# Substitutions in a nanobody against molybdopterin synthase

The target is the molybdopterin synthase catalytic subunit from Coprothermobacter.

Target sequence: MPTMEDTNMGSFIVFQGKVRNHSENGEVQAIEYSAYEELALSQLRKIVQETEEKYSVTVYAAHRIGRLNVGETALVVATLSSHRQEGFLATMEIIDRIKKEVPIWKKEILTDGRAVWL

Starting nanobody, numbered sequentially like the target: QVQLQESGGGLVQPGSSLRLSCAASGFTFSSSGMHWVRQAPGKGPEWVSSITADGSFINYATSVKGRFSISRDNPSKTLYLQMNSLRPEDSAVYYCAADEYVPNVLFLRPPAYRGQGTQVTVSS

Predicted structure:
């Protein structure tokens, strides 16, 4: 987990995206995340760099690949900024752009044994 | 131990070209995304360019796009930056930087490792 190490910054925001036990498809046992890893990483870098420039923030981002059980963390986004407003705006924008633009696919493994691509 | 050594800097005129090299050792170079970062006196570090581990995807800062070209040679563990049409505002110490590879994690953080840098000065 990243920590705030820069004393000239006044805001450190951490978002954790966790696997929930429910979805529109039923009760979830796990989610299997897959990606075209080099493209996904390139897109993640682009999003982070653009957001860092737009809001003057420092960003840490990590997304897990493979099978995650309920309650496990799939995504961490942390922002370090002088003030809280740009930190919150940057954090929200990065999360939205990751979900929209980064080619990470999800397969829900349901407790009844079904597997559903999202 | 991880070692990164930059070279190829110098004093040049505006409009000139330079090619920077970065020799890497002590880690699996072919599994690591690589970056160029520069720092001018009195300024914070500025990201310049990134290249993925297999070289398939490349990004540039807006200020250098179209003038700079990043490349890597994984067999020789070497990263390059071709800098064309140099401007006085490109003057800085240039560092190469490496990501730490973590299996099953798509990961972006400030680069874990960097070299000592090479000075580029663009002046008439």
């Amino acid at each position: 987990m990243p920590t705030m190490e820069d004393t000239n910054m006044g805001s450190f925001i951490v978002f954790q995206g966790k696997v929930r036990n429910h979805s529109e498809n039923g009760e979830v046992q796990a989610i299997e995340y897959s990606a075209y890893e080099e493209l996904a990483l390139s897109q993640l870098r682009k999003i982070v760099q653009e957001t860092e420039e737009k809001y003057s923030v420092t960003v840490y981002a990590a997304h897990r690949i493979g099978r995650l059980n309920v309650g496990e963390t799939a995504l961490v986004v942390a922002t370090l900024s002088s003030h809280r407003q740009e930190g919150f705006l940057a954090t929200m924008e990065i999360i939205d752009r990751i979900k929209k633009e980064v080619p990470i696919w999800k397969k829900e493994i349901l407790t009844d044994g079904r597997a559903v691509w999202l | 131990q991880v070692q990164l050594q930059e070279s190829g800097g110098g004093l040049v005129q505006p409009g000139s070209s330079l090619r920077l090299s970065c020799a890497a050792s002590g880690f699996t170079f072919s599994s690591s995304g690589m970056h160029w970062v520069r720092q001018a006196p009195g300024k914070g570090p500025e990201w310049v360019s990134s290249i993925t581990a297999d070289g398939s995807f490349i990004n540039y800062a807006t200020s250098v796009k179209g003038r700079f070209s990043i490349s890597r040679d994984n067999p020789s563990k070497t990263l390059y930056l071709q800098m064309n049409s140099l401007r006085p505002e490109d003057s800085a110490v240039y560092y190469c930087a490496a990501d730490e590879y973590v299996p099953n994690v798509l990961f972006l953080r400030p680069p874990a490792y960097r070299g000592q840098g090479t000075q580029v000065t663009v002046s008439s």

All structures and outcomes here are computed predictions, so real binding may differ.

## Step 1: D99Y, L106F, L108M

Problem: The starting nanobody is the parent. Its Asp99 forms a salt bridge with target Arg45, its Leu106 touches target Glu37, Ile65 and Ile104, and its Leu108 touches target Leu44, Arg45 and Val48. Would swapping the parent for this variant improve predicted binding?

Solution: No, a setback, so the parent stays. The variant cannot be placed reliably on the target. Lost charge pairing or crowding could be responsible, but the substitutions cannot be judged separately.

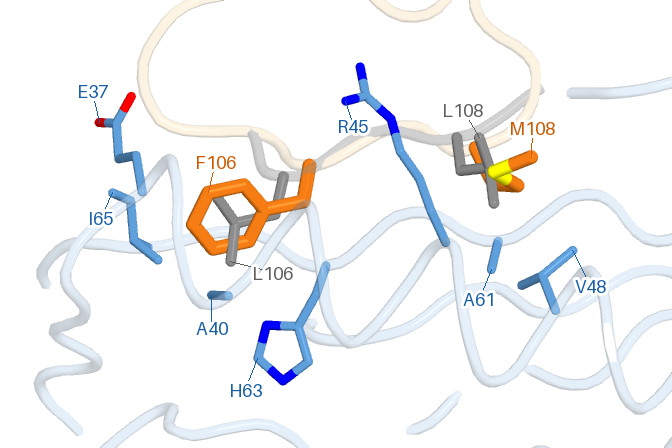
L106F and L108M near target Glu37, Arg45 and Ile65, with old side chains gray, new ones orange and target residues blue. In every panel, a dashed line is a polar contact in that particular model; only those that persist from model to model count as bonds in the text.

## Step 2: L108A

Problem: Binder Leu108 rests against a target helix at Leu44, Arg45 and Val48, and shares a backbone hydrogen bond with target Ala61. Does L108A give the target a stronger predicted partner?

Solution: No, a roughly equivalent one, and the parent is kept. Alanine reaches the same residues and retains the hydrogen bond, suggesting that leucine's extra bulk adds little.

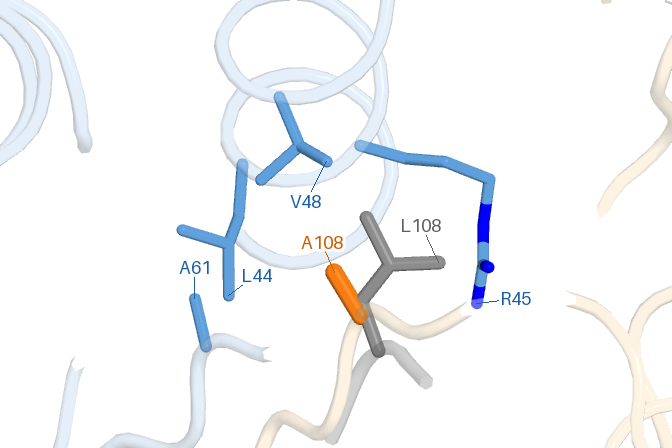
L108A beside target Leu44, Arg45, Val48 and Ala61.

## Step 3: T52S, N104V, L108W

Problem: Binder Thr52 grazes target Glu38, Ser42 and Arg45, binder Asn104 pairs backbones with target Ile65, and binder Leu108 faces the helix. Should this variant be prioritized for making?

Solution: No, deprioritize it; predicted binding falls sharply. No dependable binding arrangement emerges. Tryptophan may be too large where alanine suffices, though the other substitutions could contribute.

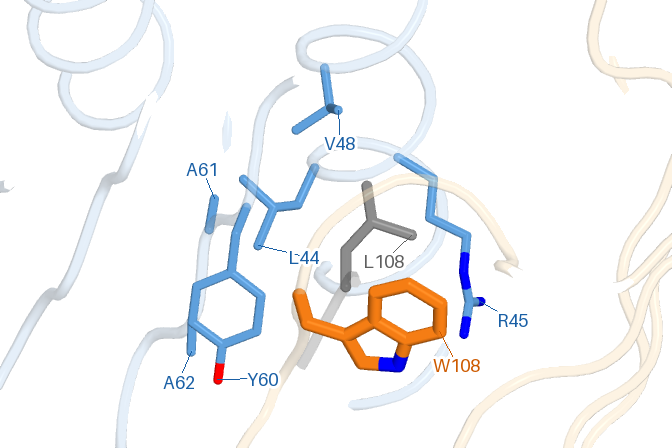
L108W among target Leu44, Arg45, Val48 and Tyr60.

## Step 4: D54S, V105M, L108A

Problem: Binder Asp54, in CDR2, lies against the like-charged target Glu38. In CDR3, Val105 only brushes target Ala62, His63 and Arg64, while binder Leu108 meets the helix. Would adopting these substitutions improve modelled binding?

Solution: Yes, an improvement, and this becomes the parent. Binder Ser54 hydrogen-bonds to target Glu38, binder Met105 lies on target Ala62 and Arg64, and binder Phe107 gains a backbone hydrogen bond to target Arg45. L108A preserves its contacts and is neutral alone, so the gain probably comes from relieved repulsion, methionine's longer reach, or both.

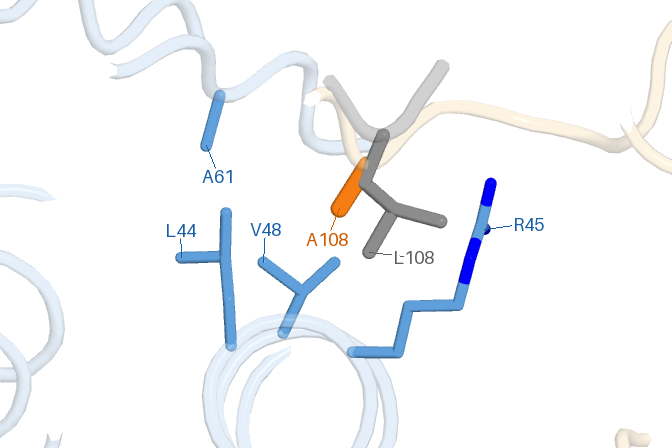
L108A with target Leu44, Arg45, Val48 and Ala61.

## Step 5: F57V, D99N, R109S

Problem: Binder Phe57 covers target Tyr36, Glu38, Leu39 and Ser42. Binder Asp99 pairs with target Arg45, and binder Arg109 leans on target Tyr60. Is this variant expected to be a stronger partner?

Solution: No, a weaker one. Binder Val57 reaches only target Leu39 and Ser42, and the neutral Asn99 touches target Arg45 without a salt bridge. Either loss could explain the decline, which comes although binder Ser109 keeps its contact and binder Ser56 gains a hydrogen bond to target Glu38.

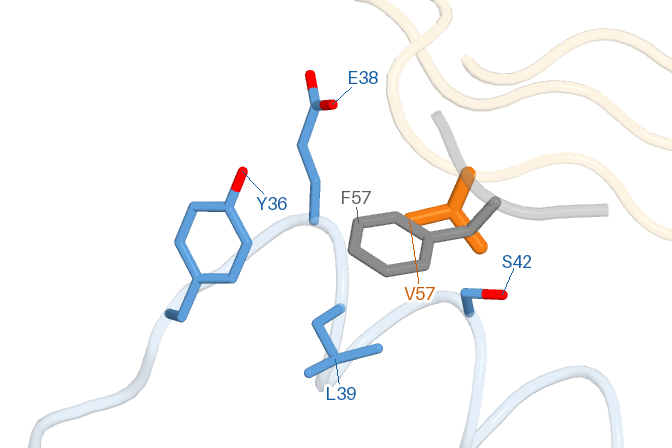
F57V facing target Tyr36, Glu38, Leu39 and Ser42.

## Step 6: S56N, D99N, L106F

Problem: Binder Ser56 skims target Glu38, binder Asp99 supplies the salt bridge, and binder Leu106 sits among target Glu37, Ile65 and Ile104. Does this variant deserve priority?

Solution: No, pass over it; expected binding drops steeply. Its position on the target is uncertain, as with the earlier variant containing L106F. That hints at a ring fitting poorly in leucine's place, without isolating the cause.

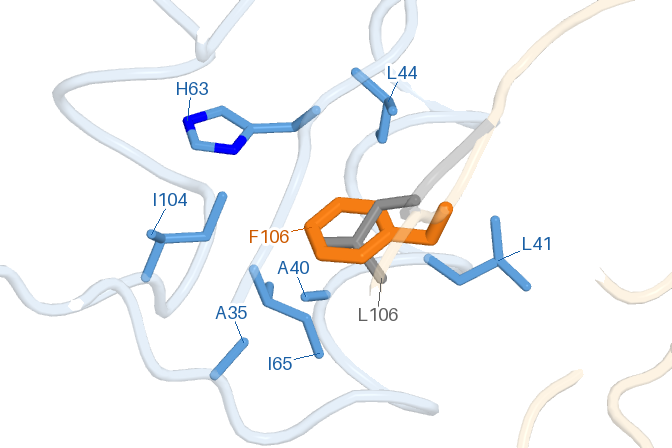
L106F among target Ala40, Leu41, His63, Ile65 and Ile104.

## Step 7: T52S

Problem: In the parent's CDR2, Thr52 rests against target Glu38. Would exchanging the parent for T52S improve predicted binding?

Solution: Yes, an improvement, and T52S is carried forward. Binder Ser52 keeps the contact and adds a hydrogen bond to target Glu38, as does the backbone of binder Ala53. Removing threonine's methyl group may let the loop settle around the carboxylate.

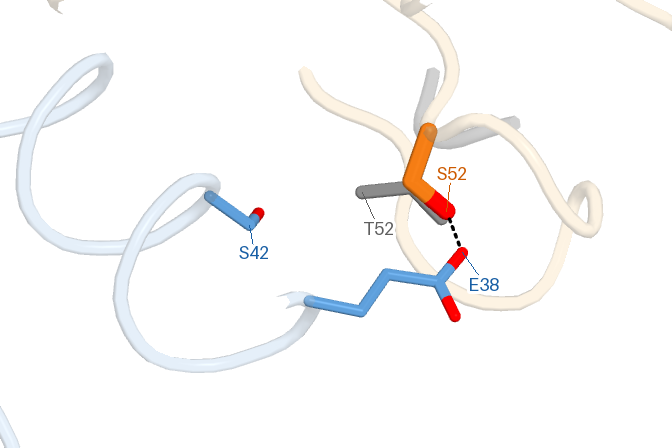
T52S beside target Glu38 and Ser42.

## Step 8: H35D, S54Y, A108S

Problem: Binder His35, in CDR1, touches target Arg45. Binder Ser54 hydrogen-bonds to target Glu38, and binder Ala108 contacts target Leu44, Arg45 and Val48. Do these substitutions make a stronger modelled partner?

Solution: No, a much weaker one. Binder Tyr54 scarcely reaches target Glu38, and binder Ser108 leaves target Leu44 and Arg45 while adding a hydrogen bond to target Ala61. The losses apparently outweigh even new salt bridges from binder Asp35 and Arg109 to target Arg45 and Glu52, respectively.

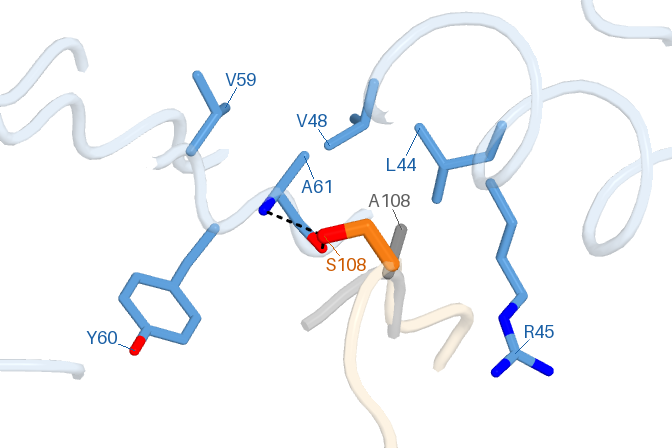
A108S near target Leu44, Arg45, Val48 and Ala61.

## Step 9: P111F

Problem: Binder Pro111, in CDR3, has no consistent contact with the target. Should P111F be prioritized?

Solution: Yes, prioritize it; predicted binding rises greatly, making this the parent. Binder Phe111 lies against target Arg45 and Gln49, although binder Ala108 loses target Val48. The ring probably extends the interface by covering the carbon stretches of these long polar side chains.

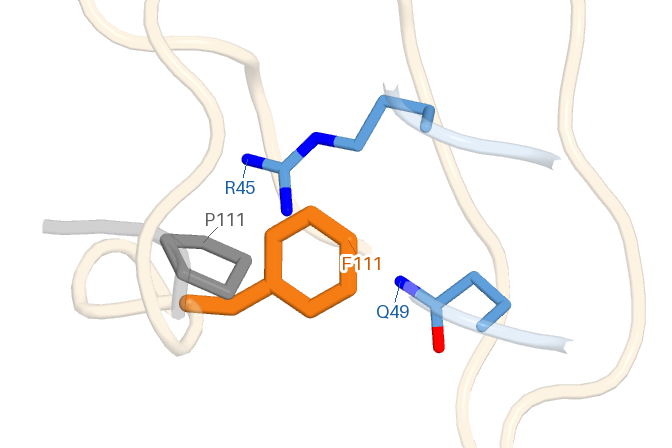
P111F beside target Arg45 and Gln49.

## Step 10: S54P, F57T, N59I

Problem: Binder Ser54 hydrogen-bonds to target Glu38, and binder Phe57 covers the surrounding patch. Binder Asn59 hydrogen-bonds to target Ser42 and touches target Lys46. Would switching to this variant improve computed binding?

Solution: No, a large setback. Binder Pro54 and Ala53 make no hydrogen bonds to target Glu38, and binder Thr57 touches only target Ser42. Binder Ile59 meets target Lys46 and Gln49 but lacks asparagine's hydrogen bond. CDR2 likely suffers from losing polar bonds and aromatic coverage together.

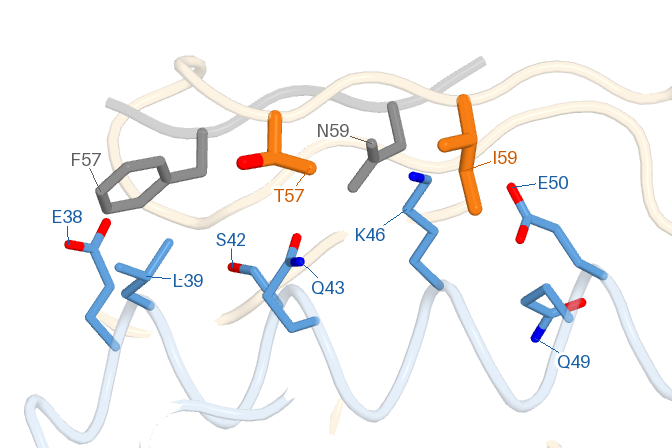
F57T and N59I along target Glu38, Ser42, Lys46 and Gln49.

## Step 11: M105T, L106W, P110I

Problem: Binder Met105 touches target Ala62, and binder Pro110 touches target Thr58 and Val59. Binder Leu106 nestles among target Glu37, Ala40, Ile65 and Ile104. Does this variant offer a stronger predicted partner?

Solution: No, a far weaker one. The modelled complex is too uncertain to read contacts from. Tryptophan may overfill leucine's site, consistent with the L106F variants, but again other substitutions accompany it.

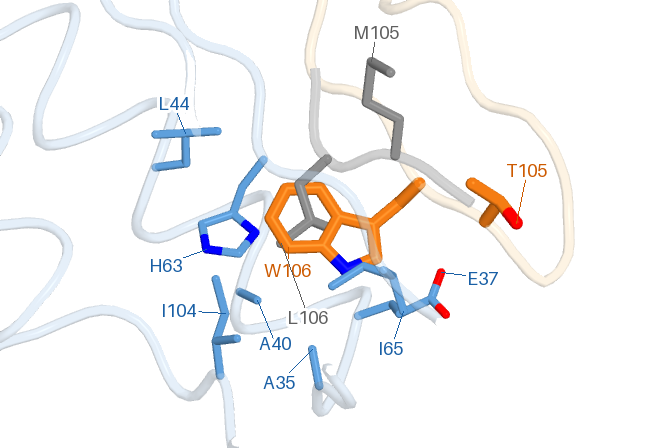
L106W and M105T, laid onto the parent's pose, near target Glu37, Ala40, Ile65 and Ile104.

## Step 12: A108Y

Problem: Binder Ala108 touches target Leu44 and Arg45 and pairs backbones with target Ala61. Is A108Y worth prioritizing?

Solution: No, deprioritize it; modelled binding falls sharply. Tyrosine keeps the backbone bond and contacts target Arg45, Val48 and Gln49. However, target Arg45 loses its hydrogen bond with binder Arg109's backbone and its contact with binder Phe111. A site that accepts alanine or leucine seems unable to hold this ring without disturbing its neighbors.

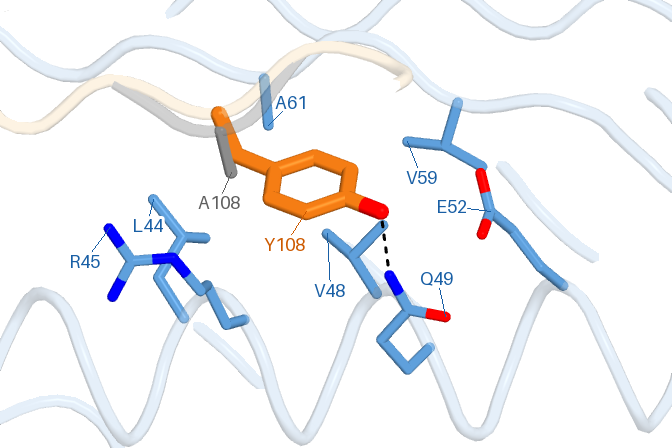
A108Y among target Leu44, Arg45, Val48 and Gln49.

## Step 13: F107I, R109P, P110G

Problem: Binder Phe107 lies on target Tyr60 and Ala62, binder Arg109 on target Tyr60, and binder Pro110 on target Thr58 and Val59. Would replacing the parent with this variant improve expected binding?

Solution: No, a setback. Of those contacts, only binder Ile107 against target Tyr60 remains. Binder Pro109 keeps the backbone hydrogen bond to target Arg45, but binder Phe111 leaves that arginine. Thinner coverage of the target strand is a plausible cause.

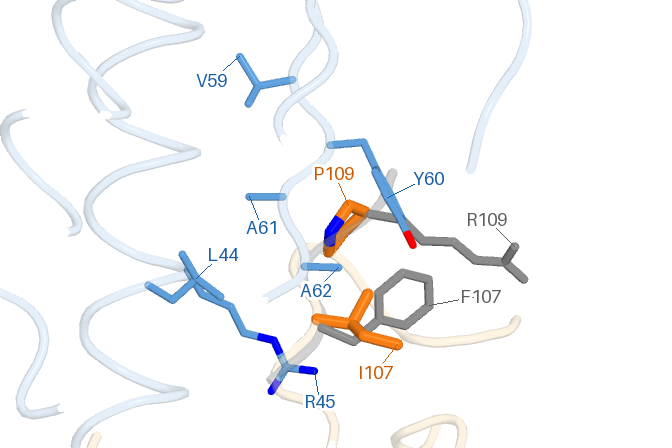
F107I and R109P near target Arg45, Tyr60 and Ala62.

## Step 14: F57Y

Problem: Binder Phe57 spans target Tyr36, Glu38, Leu39 and Ser42. Does F57Y give the target a stronger predicted partner?

Solution: No, about an equivalent one, so phenylalanine stays. Tyrosine retains those contacts and hydrogen-bonds to target Tyr36. The new bond may only repay the cost of taking the hydroxyl out of water.

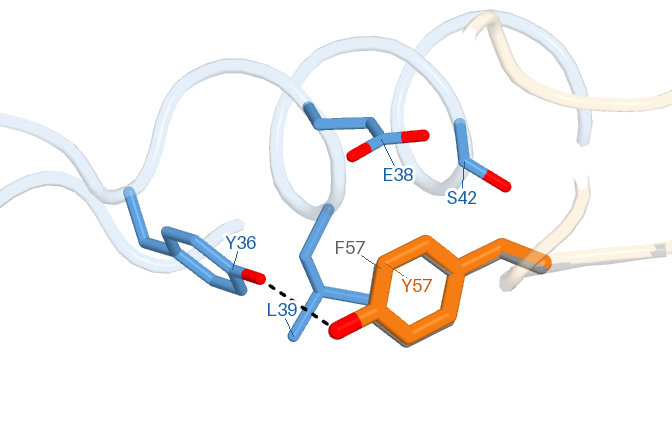
F57Y against target Tyr36, Glu38, Leu39 and Ser42.

## Step 15: A53Y, F57L, F107A

Problem: Binder Ala53's backbone hydrogen-bonds to target Glu38. Binder Phe57 covers the patch from target Tyr36 to Ser42, and binder Phe107 covers target Tyr60 and Ala62. Should this variant take priority?

Solution: No, set it aside; computed binding falls a long way. Binder Tyr53 touches target Glu38 without the hydrogen bond, binder Leu57 misses target Tyr36, and binder Ala107 misses target Tyr60. Losses in both loops probably add up, though their shares are unknown.

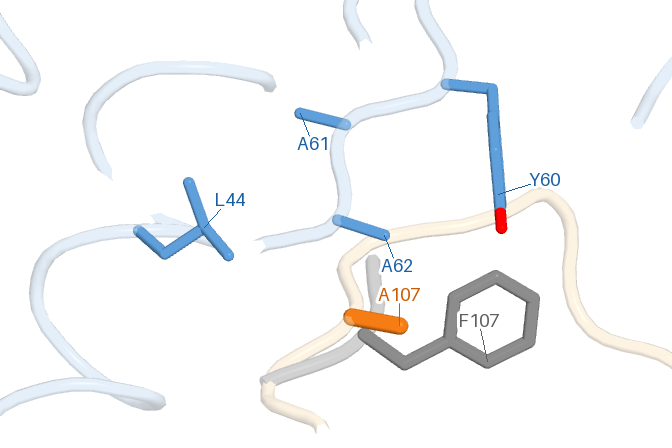
F107A near target Leu44, Tyr60, Ala61 and Ala62.

## Step 16: S52D

Problem: Binder Ser52 touches and hydrogen-bonds to target Glu38. Would trading the parent for S52D improve predicted binding?

Solution: No, a major setback. Aspartate replaces the hydrogen bond with a negative charge beside target Glu38. Binder Ala53 also loses its bond to that glutamate, and binder Phe57 loses target Tyr36, suggesting that repulsion displaces CDR2.

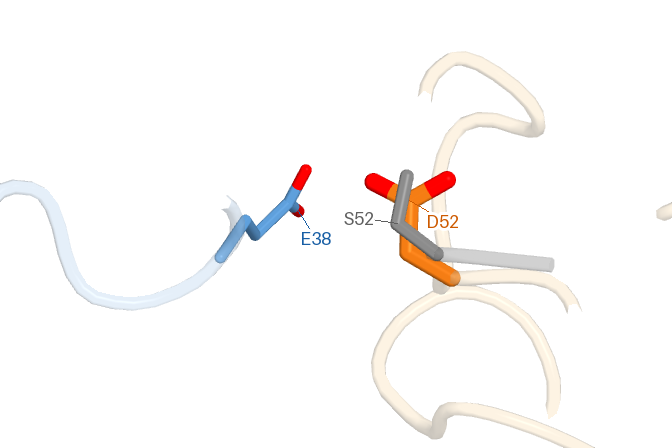
S52D next to target Glu38.

## Step 17: F111Q

Problem: Binder Phe111 rests on target Arg45 and Gln49. Should F111Q be prioritized for making?

Solution: No, deprioritize it; expected binding falls. Glutamine finds no lasting contact, and a new hydrogen bond from binder framework residue Trp47 to target Gln49 evidently does not compensate. As with proline here, the missing aromatic surface is the likely reason.

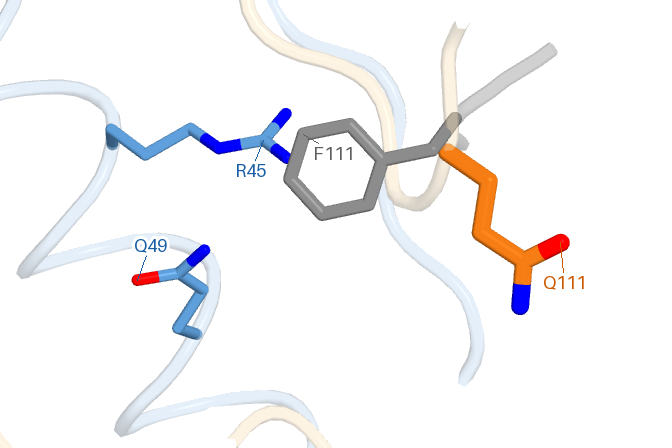
F111Q near target Arg45 and Gln49.

## What this target wants from a binder

The best design carries T52S, D54S, V105M, L108A and P111F, and is predicted to bind far better than the start.

Final sequence: QVQLQESGGGLVQPGSSLRLSCAASGFTFSSSGMHWVRQAPGKGPEWVSSISASGSFINYATSVKGRFSISRDNPSKTLYLQMNSLRPEDSAVYYCAADEYVPNMLFARPFAYRGQGTQVTVSS

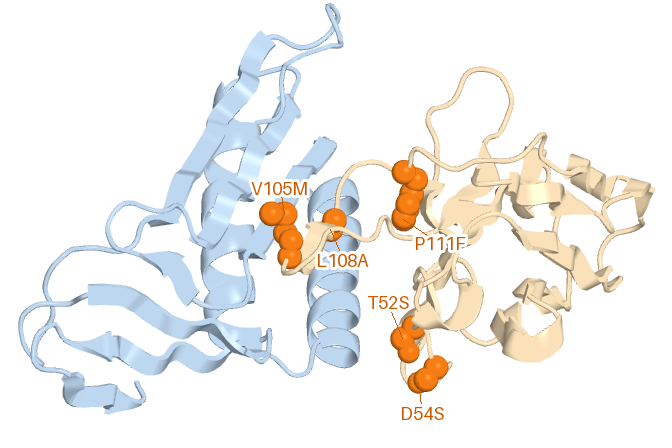
The final complex, with the target pale blue, the binder pale orange and side chains that differ from the start as orange spheres.

Around target Glu38, the predictions favor small hydrogen-bond donors in CDR2: serine at binder positions 52 and 54, supported by the Ala53 backbone. They disfavor negative charge there. At binder position 57, phenylalanine and tyrosine serve about equally, while smaller residues appear only in poorer combinations.

Along the target strand, the favored designs pair the backbones of binder residues 104, 106 and 108 with target Ile65, His63 and Ala61. Binder position 108 takes alanine or leucine, whereas tyrosine is costly. Keeping binder Leu106 rather than an aromatic residue, and retaining binder Phe107, Arg109 and Pro110, also looks preferable, though that evidence comes from combined substitutions.

On the target helix, the predictions favor phenylalanine at binder position 111, against target Arg45 and Gln49, and probably the salt bridge from binder Asp99. Throughout, they caution against gaining a new contact at the expense of the hydrogen bonds and packing already in place.